Interviewer: We are looking at a minibinder of 65 residues against a NUDIX hydrolase from Verrucomicrobiota. Here are the starting sequences.
Target: MSSEDPIRYKANVAAILRNARGRILVCERLGVDGAWQFPQGGIDDGETPEQALVREVWEEIGVSARDFKIIEKRGPYRYLYGNGRIKRGWHGKEQSYFLCDYTGLDAEIHVDTEHPEFQAFRWIAPVDFRLSWLPEMKRAVYRAVLADFFRIKI
Starting binder: RRSSRRRRRRLFYRLFIDFFRDLFILLGNEDLLDDLFDDDDDIRRLVYFIVDFFDDFVYDFFFRR

Predicted structure:
Amino acid sequence: MSSEDPIRYKANVAAILRNARGRILVCERLGVDGAWQFPQGGIDDGETPEQALVREVWEEIGVSARDFKIIEKRGPYRYLYGNGRIKRGWHGKEQSYFLCDYTGLDAEIHVDTEHPEFQAFRWIAPVDFRLSWLPEMKRAVYRAVLADFFRIKI
Amino acid sequence: RRSSRRRRRRLFYRLFIDFFRDLFILLGNEDLLDDLFDDDDDIRRLVYFIVDFFDDFVYDFFFRR
Repeated sequence: MSSEDPIRYKANVAAILRNARGRILVCERLGVDGAWQFPQGGIDDGETPEQALVREVWEEIGVSARDFKIIEKRGPYRYLYGNGRIKRGWHGKEQSYFLCDYTGLDAEIHVDTEHPEFQAFRWIAPVDFRLSWLPEMKRAVYRAVLADFFRIKI
Repeated sequence: RRSSRRRRRRLFYRLFIDFFRDLFILLGNEDLLDDLFDDDDDIRRLVYFIVDFFDDFVYDFFFRR
């Protein structure tokens, strides 16, 4: 591999939905017990990051754009796939994180979607987030995200 | 009927994902296990395609005739 080849990051968005009690929504990946994370997904050609966020939140947890308001966007946060892997020409992800206030009903959130990504969801206090839920490749990003949005050092 | 179809599809998704997870554990392949955490996971995309195709075939065969 030439050291001159550029590292390519696939553009991605992630949603931090926050309810009126200040808790944030985490979702457990389908088939991987204990793998809690924020909803996230790639930006399609022709989409703005905000359009991708709206689509991914709808596709993954069934939440309508009218039920949340974007408060703050931070990024990009980047990670490489483990062991130098390249997937479809990409070396890793470049993520924009969106803090959003959720104004809908909890009953309107569901993970039983057309192409399910998650098997469960729950609201947690931000201090209860644990990096051990994540694969090593994502831990530095989530550490930075929790520090940046919530001033939590983990 | 739609909730029954959705529940059936979810069971198939879970079964196939469980199969691949268990296979990757048996093979000791951390890279493939890490891919199950990725939103661009090729295995999940393949499973979605198979289940969509099978479900459309079952629906067309039994309910369009």
How does this design sit on the target?

Designer: It is a three-helix protein. Helix 1 runs along target loops, with binder R10 on V111 and D112, R9 paired with E114, and R14 paired with D33. Helix 2 and the acidic loop after it face a basic patch: target R29, R85, K87, R88 and K93. Helix 3 adds Y48, which rests on H115 and P116. The structures and outcomes are all computed, not measured; these are a model's forecasts of binding, and an experiment could disagree.

Interviewer: Start in the acidic loop, with D40->E. What does D40 do there?

Designer: Its side chain forms a salt bridge with target K93 and lies against K10, while its backbone hydrogen-bonds to R88. The edit keeps the charge and adds length. The modelled interface neither gains nor loses, so the template stays as it is. E40 keeps the backbone bond to R88 and trades the K93 salt bridge for a hydrogen bond to the backbone of G42. The preserved charge probably explains the small effect.

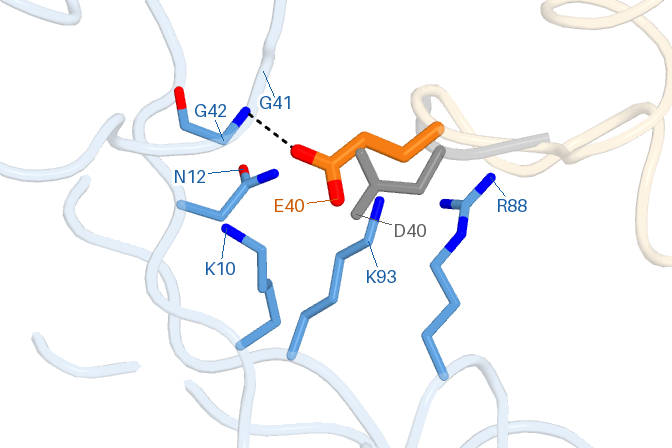
Close-up of D40->E, with the old side chain gray, the new one orange and target residues K10, N12, G41, G42, R88 and K93 blue. Throughout, dashed lines are the polar contacts of just the one model drawn; some don't hold up in repeat predictions, and the text doesn't count them.

Interviewer: On helix 1, consider R10->K. What is at stake?

Designer: R10 lies on target V111 and D112, and its side chain hydrogen-bonds to the backbones of V111 and F118. Lysine is also positive, but slimmer. This variant is expected to bind about as well as the template, which is kept. That is notable, because K10 makes only slight contact with D112. The arginine's bonds seem to contribute little in the prediction, perhaps because charge isn't what this spot needs.

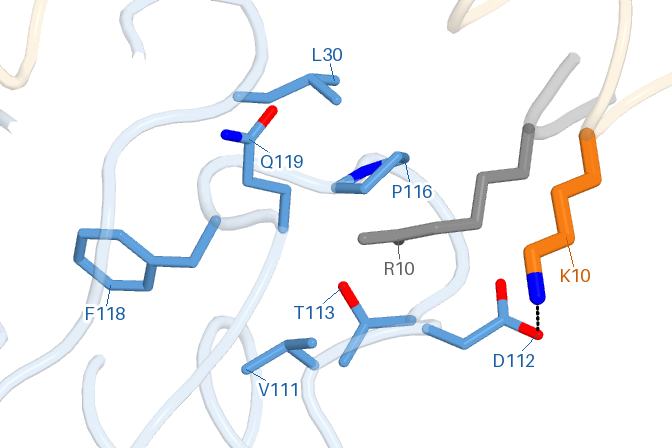
Close-up of R10->K, with target residues L30, V111, D112, T113, P116, F118 and Q119.

Interviewer: Back to position 40, now with D40->P. Same contacts to lose?

Designer: Yes: the K93 salt bridge, the contact with K10 and the backbone bond to R88. Proline brings no charge and a rigid backbone. The variant is expected to be a weaker binder, and the template keeps D40. The model gives no reliable placement for this variant, so its contacts can't be read. Losing the charge and stiffening the loop are both plausible causes.

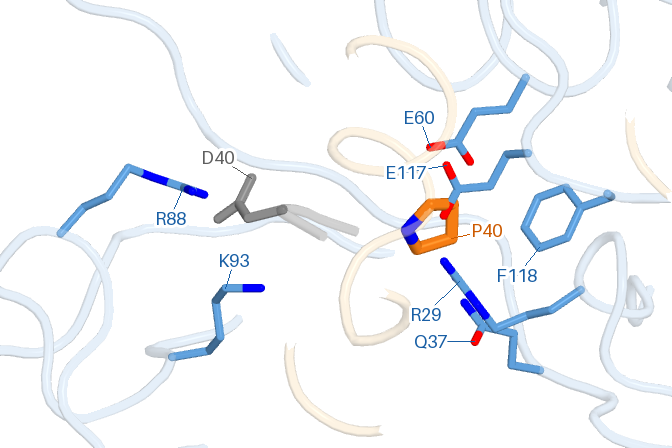
Close-up of D40->P, the variant laid onto the earlier design's pose, with target residues R29, Q37, E60, R88, K93, E117 and F118.

Interviewer: What about D18->N, further along helix 1?

Designer: D18 only grazes target G31. Asparagine is similar in size but neutral. Predicted affinity is essentially unchanged, so D18 stays. N18 grazes G31 just as D18 does, which suggests that removing the charge is not enough to create a useful contact.

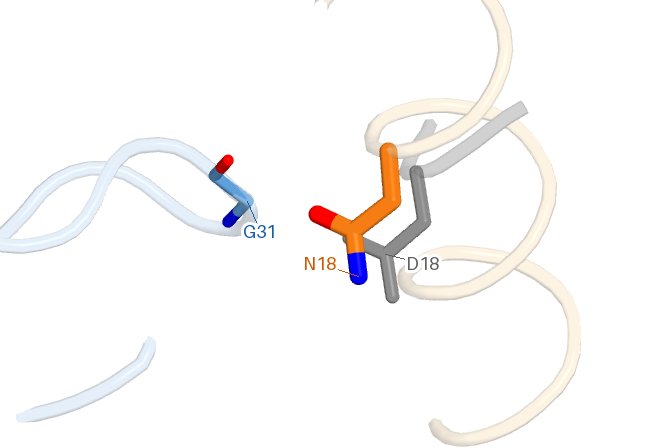
Close-up of D18->N, with target residue G31.

Interviewer: And F37->I, at the end of helix 2?

Designer: F37 fills a greasy spot formed by target V32, A35 and P135, and also touches R29; its backbone bonds to R29 and K138. Isoleucine is still greasy, but smaller and not aromatic. The modelled interface holds level, and F37 remains. I37 keeps P135 and the backbone bond to R29 but loses the other contacts. New ones appear elsewhere, including a salt bridge from binder R6 to D112, which may offset the loss.

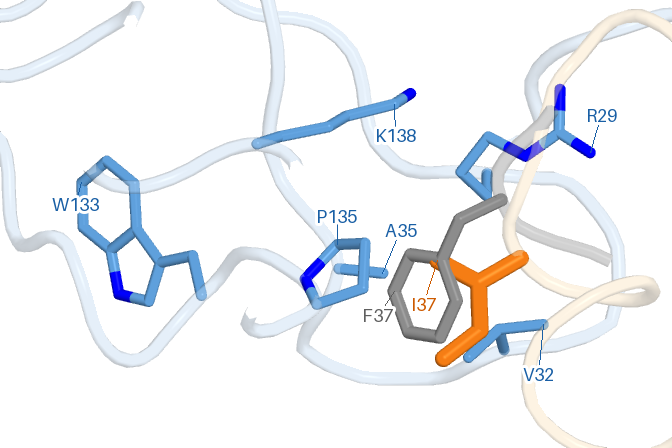
Close-up of F37->I, with target residues R29, V32, A35, W133, P135 and K138.

Interviewer: Position 10 again, with R10->F. That gives up the arginine's bonds and its charge.

Designer: It does, in exchange for a large aromatic ring. The modelled interface improves, and F10 is carried forward in the template. F10 spreads over target L30, V111, D112, P116 and Q119, a wider footprint than R10 had. Since lysine changed little here, greasy bulk is the likely gain.

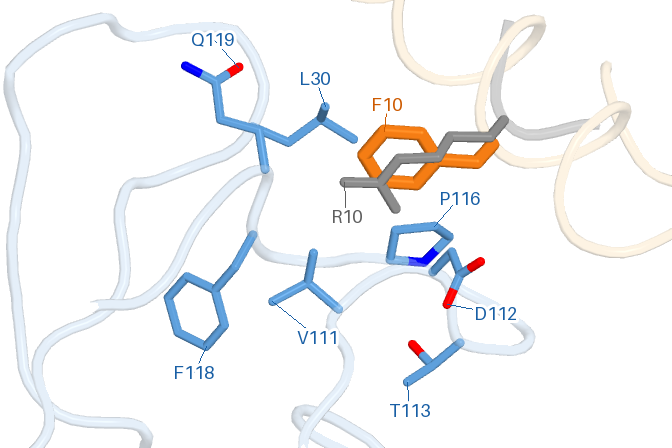
Close-up of R10->F, with target residues L30, V111, D112, T113, P116, F118 and Q119.

Interviewer: With F10 in place, take D31->S on helix 2.

Designer: D31 forms a salt bridge with target R85 and lies against it. Serine is smaller and uncharged. The variant is expected to do no better and no worse, so D31 stays. S31 keeps only a backbone hydrogen bond to R85, while binder R45 now touches R88. The salt bridge seems to add little by itself, perhaps because other acids sit nearby.

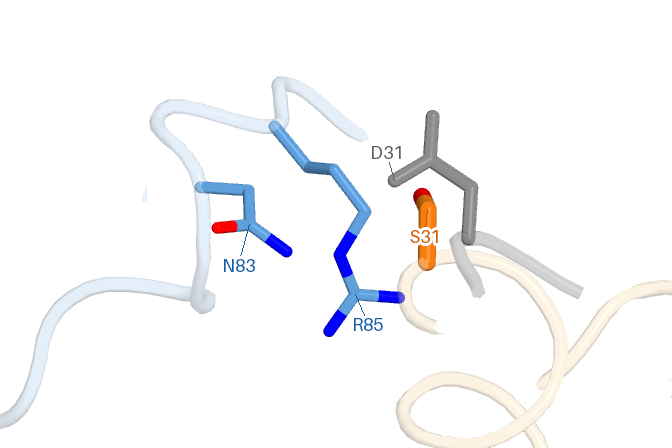
Close-up of D31->S, with target residues N83 and R85.

Interviewer: Next is D41->S, in the run of acids from D38 to D42. Does D41 touch much?

Designer: Very little: it just brushes target R29 and K87. Serine removes one negative charge from a crowded stretch. The edit is expected to enhance affinity, and S41 joins F10 in the template. S41 itself only brushes K87, so its own contacts don't explain the gain. Less repulsion among the binder's acids is one possibility. Nearby, D34 now pairs with R85.

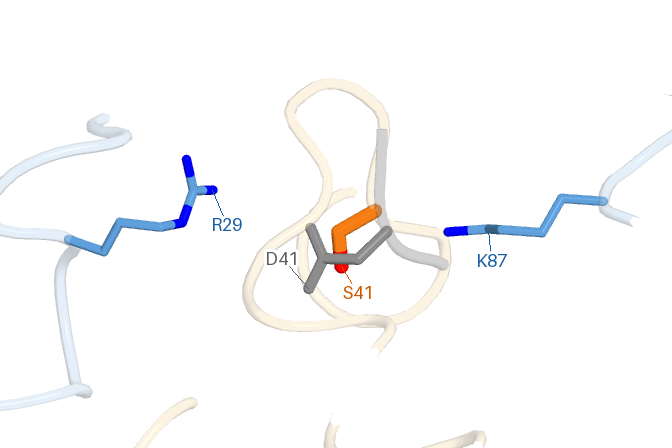
Close-up of D41->S, with target residues R29 and K87.

Interviewer: Then D35->Y, on helix 2. What does the aspartate hold?

Designer: A salt bridge with target K87. Tyrosine swaps that charge for a bulky ring. The modelled interface deteriorates, and D35 is retained. Y35 lies on R85, and its backbone bonds to K87, but the salt bridge is gone, as is the one between D34 and R85. Among basic residues, an acid likely suits this spot better than a ring.

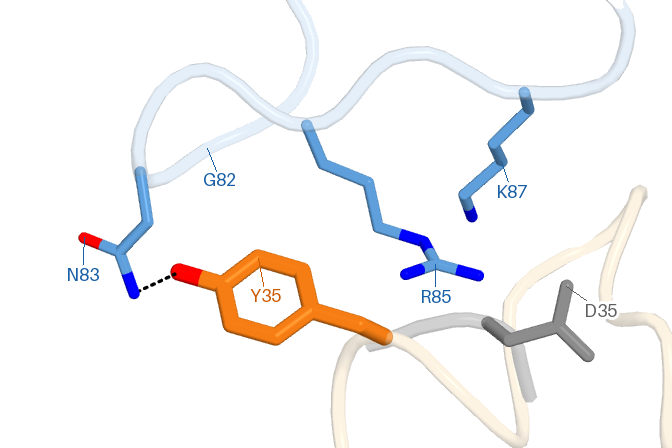
Close-up of D35->Y, with target residues G82, N83, R85 and K87.

Interviewer: Does D40->E look different on this newer template?

Designer: The starting point is slightly different: D40 now pairs with both K10 and K93, and still bonds to R88 through its backbone. Even so, glutamate brings no predicted change, and D40 is kept. E40 holds all of those interactions and also lies against K10. Either acid appears able to serve the lysines.

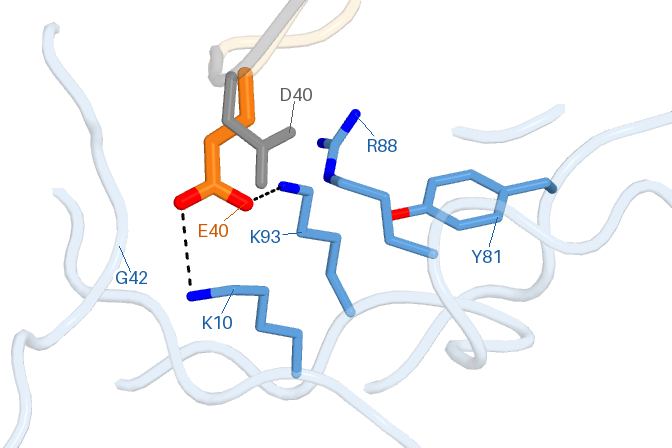
Close-up of D40->E on the template with F10 and S41, with target residues K10, G42, Y81, R88 and K93.

Interviewer: Position 18 returns with D18->S. The aspartate still only grazes G31?

Designer: Yes, and serine is both neutral and smaller. This variant is expected to be a much stronger binder, so S18 joins F10 and S41 in the template. The S18 side chain hydrogen-bonds to the backbone of target G31. Asparagine, also neutral, made no such bond on the earlier template, so the small hydroxyl side chain is the likelier reason. The gain comes despite lost bonds from R9 and Y13 to the backbone of E114.

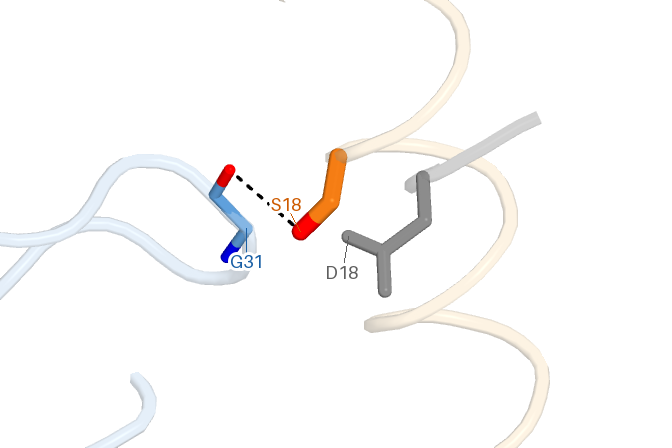
Close-up of D18->S, with target residue G31.

Interviewer: And D40->E on top of S18?

Designer: Here D40 pairs with target K10 and keeps its backbone bond to R88. The longer acid again leaves the prediction where it was, and D40 stays. E40 pairs with both K10 and K93, yet the extra salt bridge buys nothing visible. That fits a site where the charge matters more than the reach.

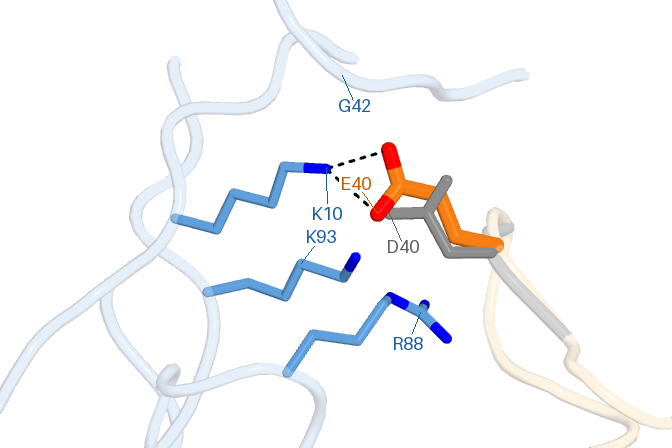
Close-up of D40->E on the template with S18, with target residues K10, G42, R88 and K93.

Interviewer: Now R14->L, on helix 1. What would the arginine give up?

Designer: A salt bridge with target D33 and a hydrogen bond to Q119; it also lies on L30. Leucine can only offer grease. The edit is expected to reduce affinity, and R14 remains. L14 keeps L30 but loses both polar partners, and S18's bond to G31 disappears too. An unanswered charge on D33 is a likely cost.

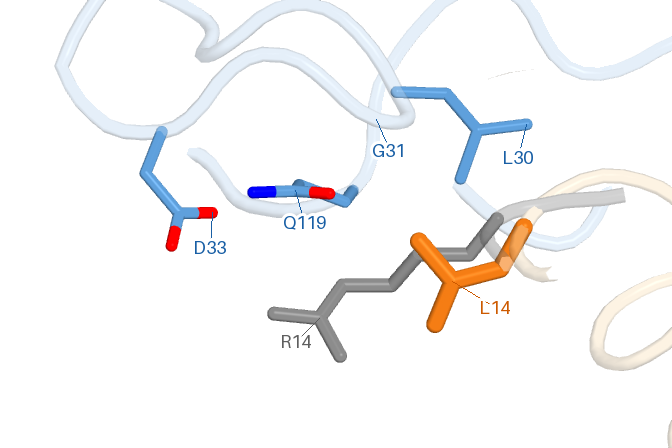
Close-up of R14->L, with target residues L30, G31, D33 and Q119.

Interviewer: Let's revisit D35->Y with S18 present.

Designer: The aspartate still holds its salt bridge with target K87. On this template, the tyrosine variant is expected to be a far weaker binder, so D35 stays. Y35 lies across R85 and K87, but contact with the ring doesn't seem to replace a paired charge. S18's bond to G31 is lost as well, which may add to the drop.

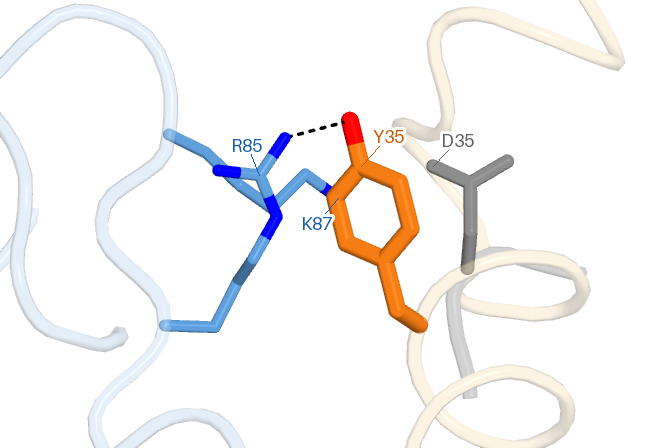
Close-up of D35->Y on the template with S18, with target residues R85 and K87.

Interviewer: What of R6->K, near the start of helix 1?

Designer: R6 hydrogen-bonds through its side chain to the backbone of target D112. Lysine keeps the positive charge. The model sees no real difference, and R6 is kept. K6 makes the same bond and also rests against D112, so either basic residue seems to serve.

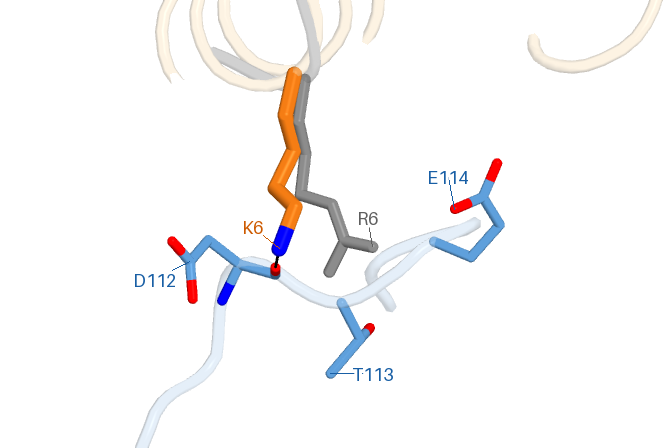
Close-up of R6->K, with target residues D112, T113 and E114.

Interviewer: And D42->E, where helix 3 begins?

Designer: D42 forms a salt bridge with target R88. Glutamate is the same charge on a longer arm. Predicted binding stays level, so D42 remains. E42 pairs with R88 just as before, which probably accounts for it.

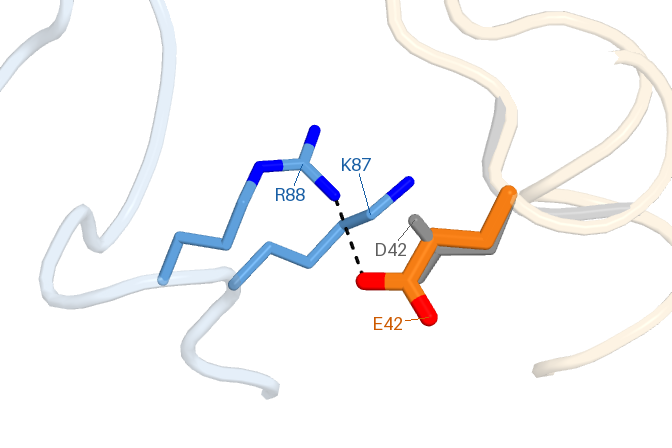
Close-up of D42->E, with target residues K87 and R88.

Interviewer: Then I17->T, in the middle of helix 1?

Designer: I17 rests on target L30 and G31. Threonine is smaller and more polar. The modelled interface gets worse, and I17 is retained. T17 still touches G31 but no longer L30, and R9 loses its salt bridge with E114. Less greasy surface against L30 is the likely reason.

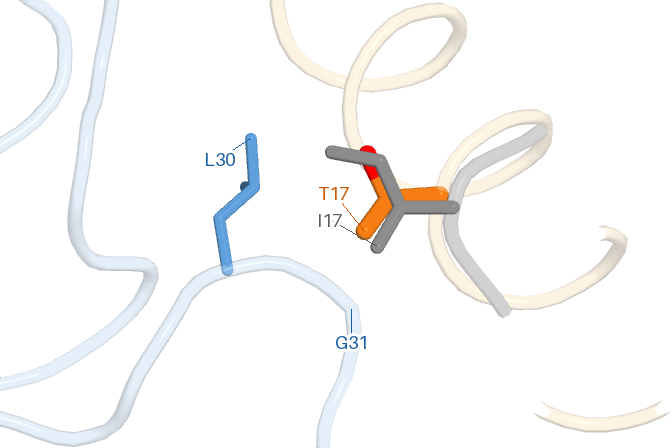
Close-up of I17->T, with target residues L30 and G31.

Interviewer: So where does the template stand now?

Designer: It carries three edits, R10->F, D41->S and D18->S, and is predicted to be a far stronger binder than the starting design.
Final binder: RRSSRRRRRFLFYRLFISFFRDLFILLGNEDLLDDLFDDDSDIRRLVYFIVDFFDDFVYDFFFRR

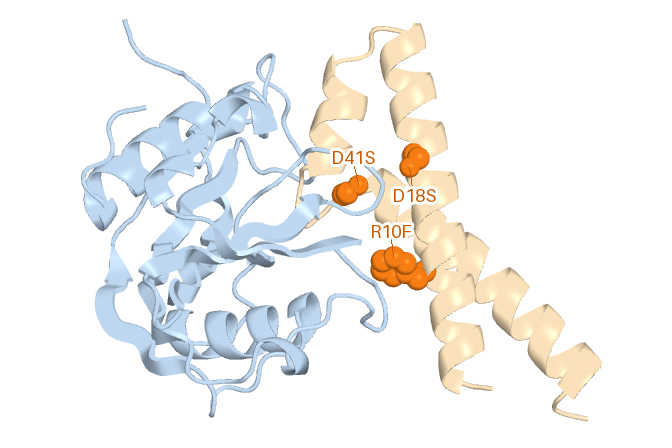
The whole final complex, target pale blue and binder pale orange, with the side chains that differ from the start as orange spheres.

Interviewer: What, then, does this target want from a binder?

Designer: The predictions favor three things. Along helix 1, they favor greasy side chains facing target L30 and its neighbors: an aromatic at position 10, where lysine does no better than arginine, and isoleucine rather than threonine at 17. Between them, R14 should stay basic to answer D33, and position 18 favors a small serine that can reach the backbone of G31; asparagine did not help there.

Facing the basic patch, they favor acids. D35 is the clearest case, since tyrosine fails there on two templates. At 40 and 42, aspartate and glutamate look interchangeable, and proline at 40 is best avoided. More acid is not always better, though: serine is favored at 41 and tolerated at 31. D38 and D39 also pair with target lysines, but neither was varied, so their importance is unproven.

At 37, either phenylalanine or isoleucine seems acceptable, and at 6, either arginine or lysine. Y48 covers H115 and P116 throughout, but it too is untested. The gain at 41 remains the least explained.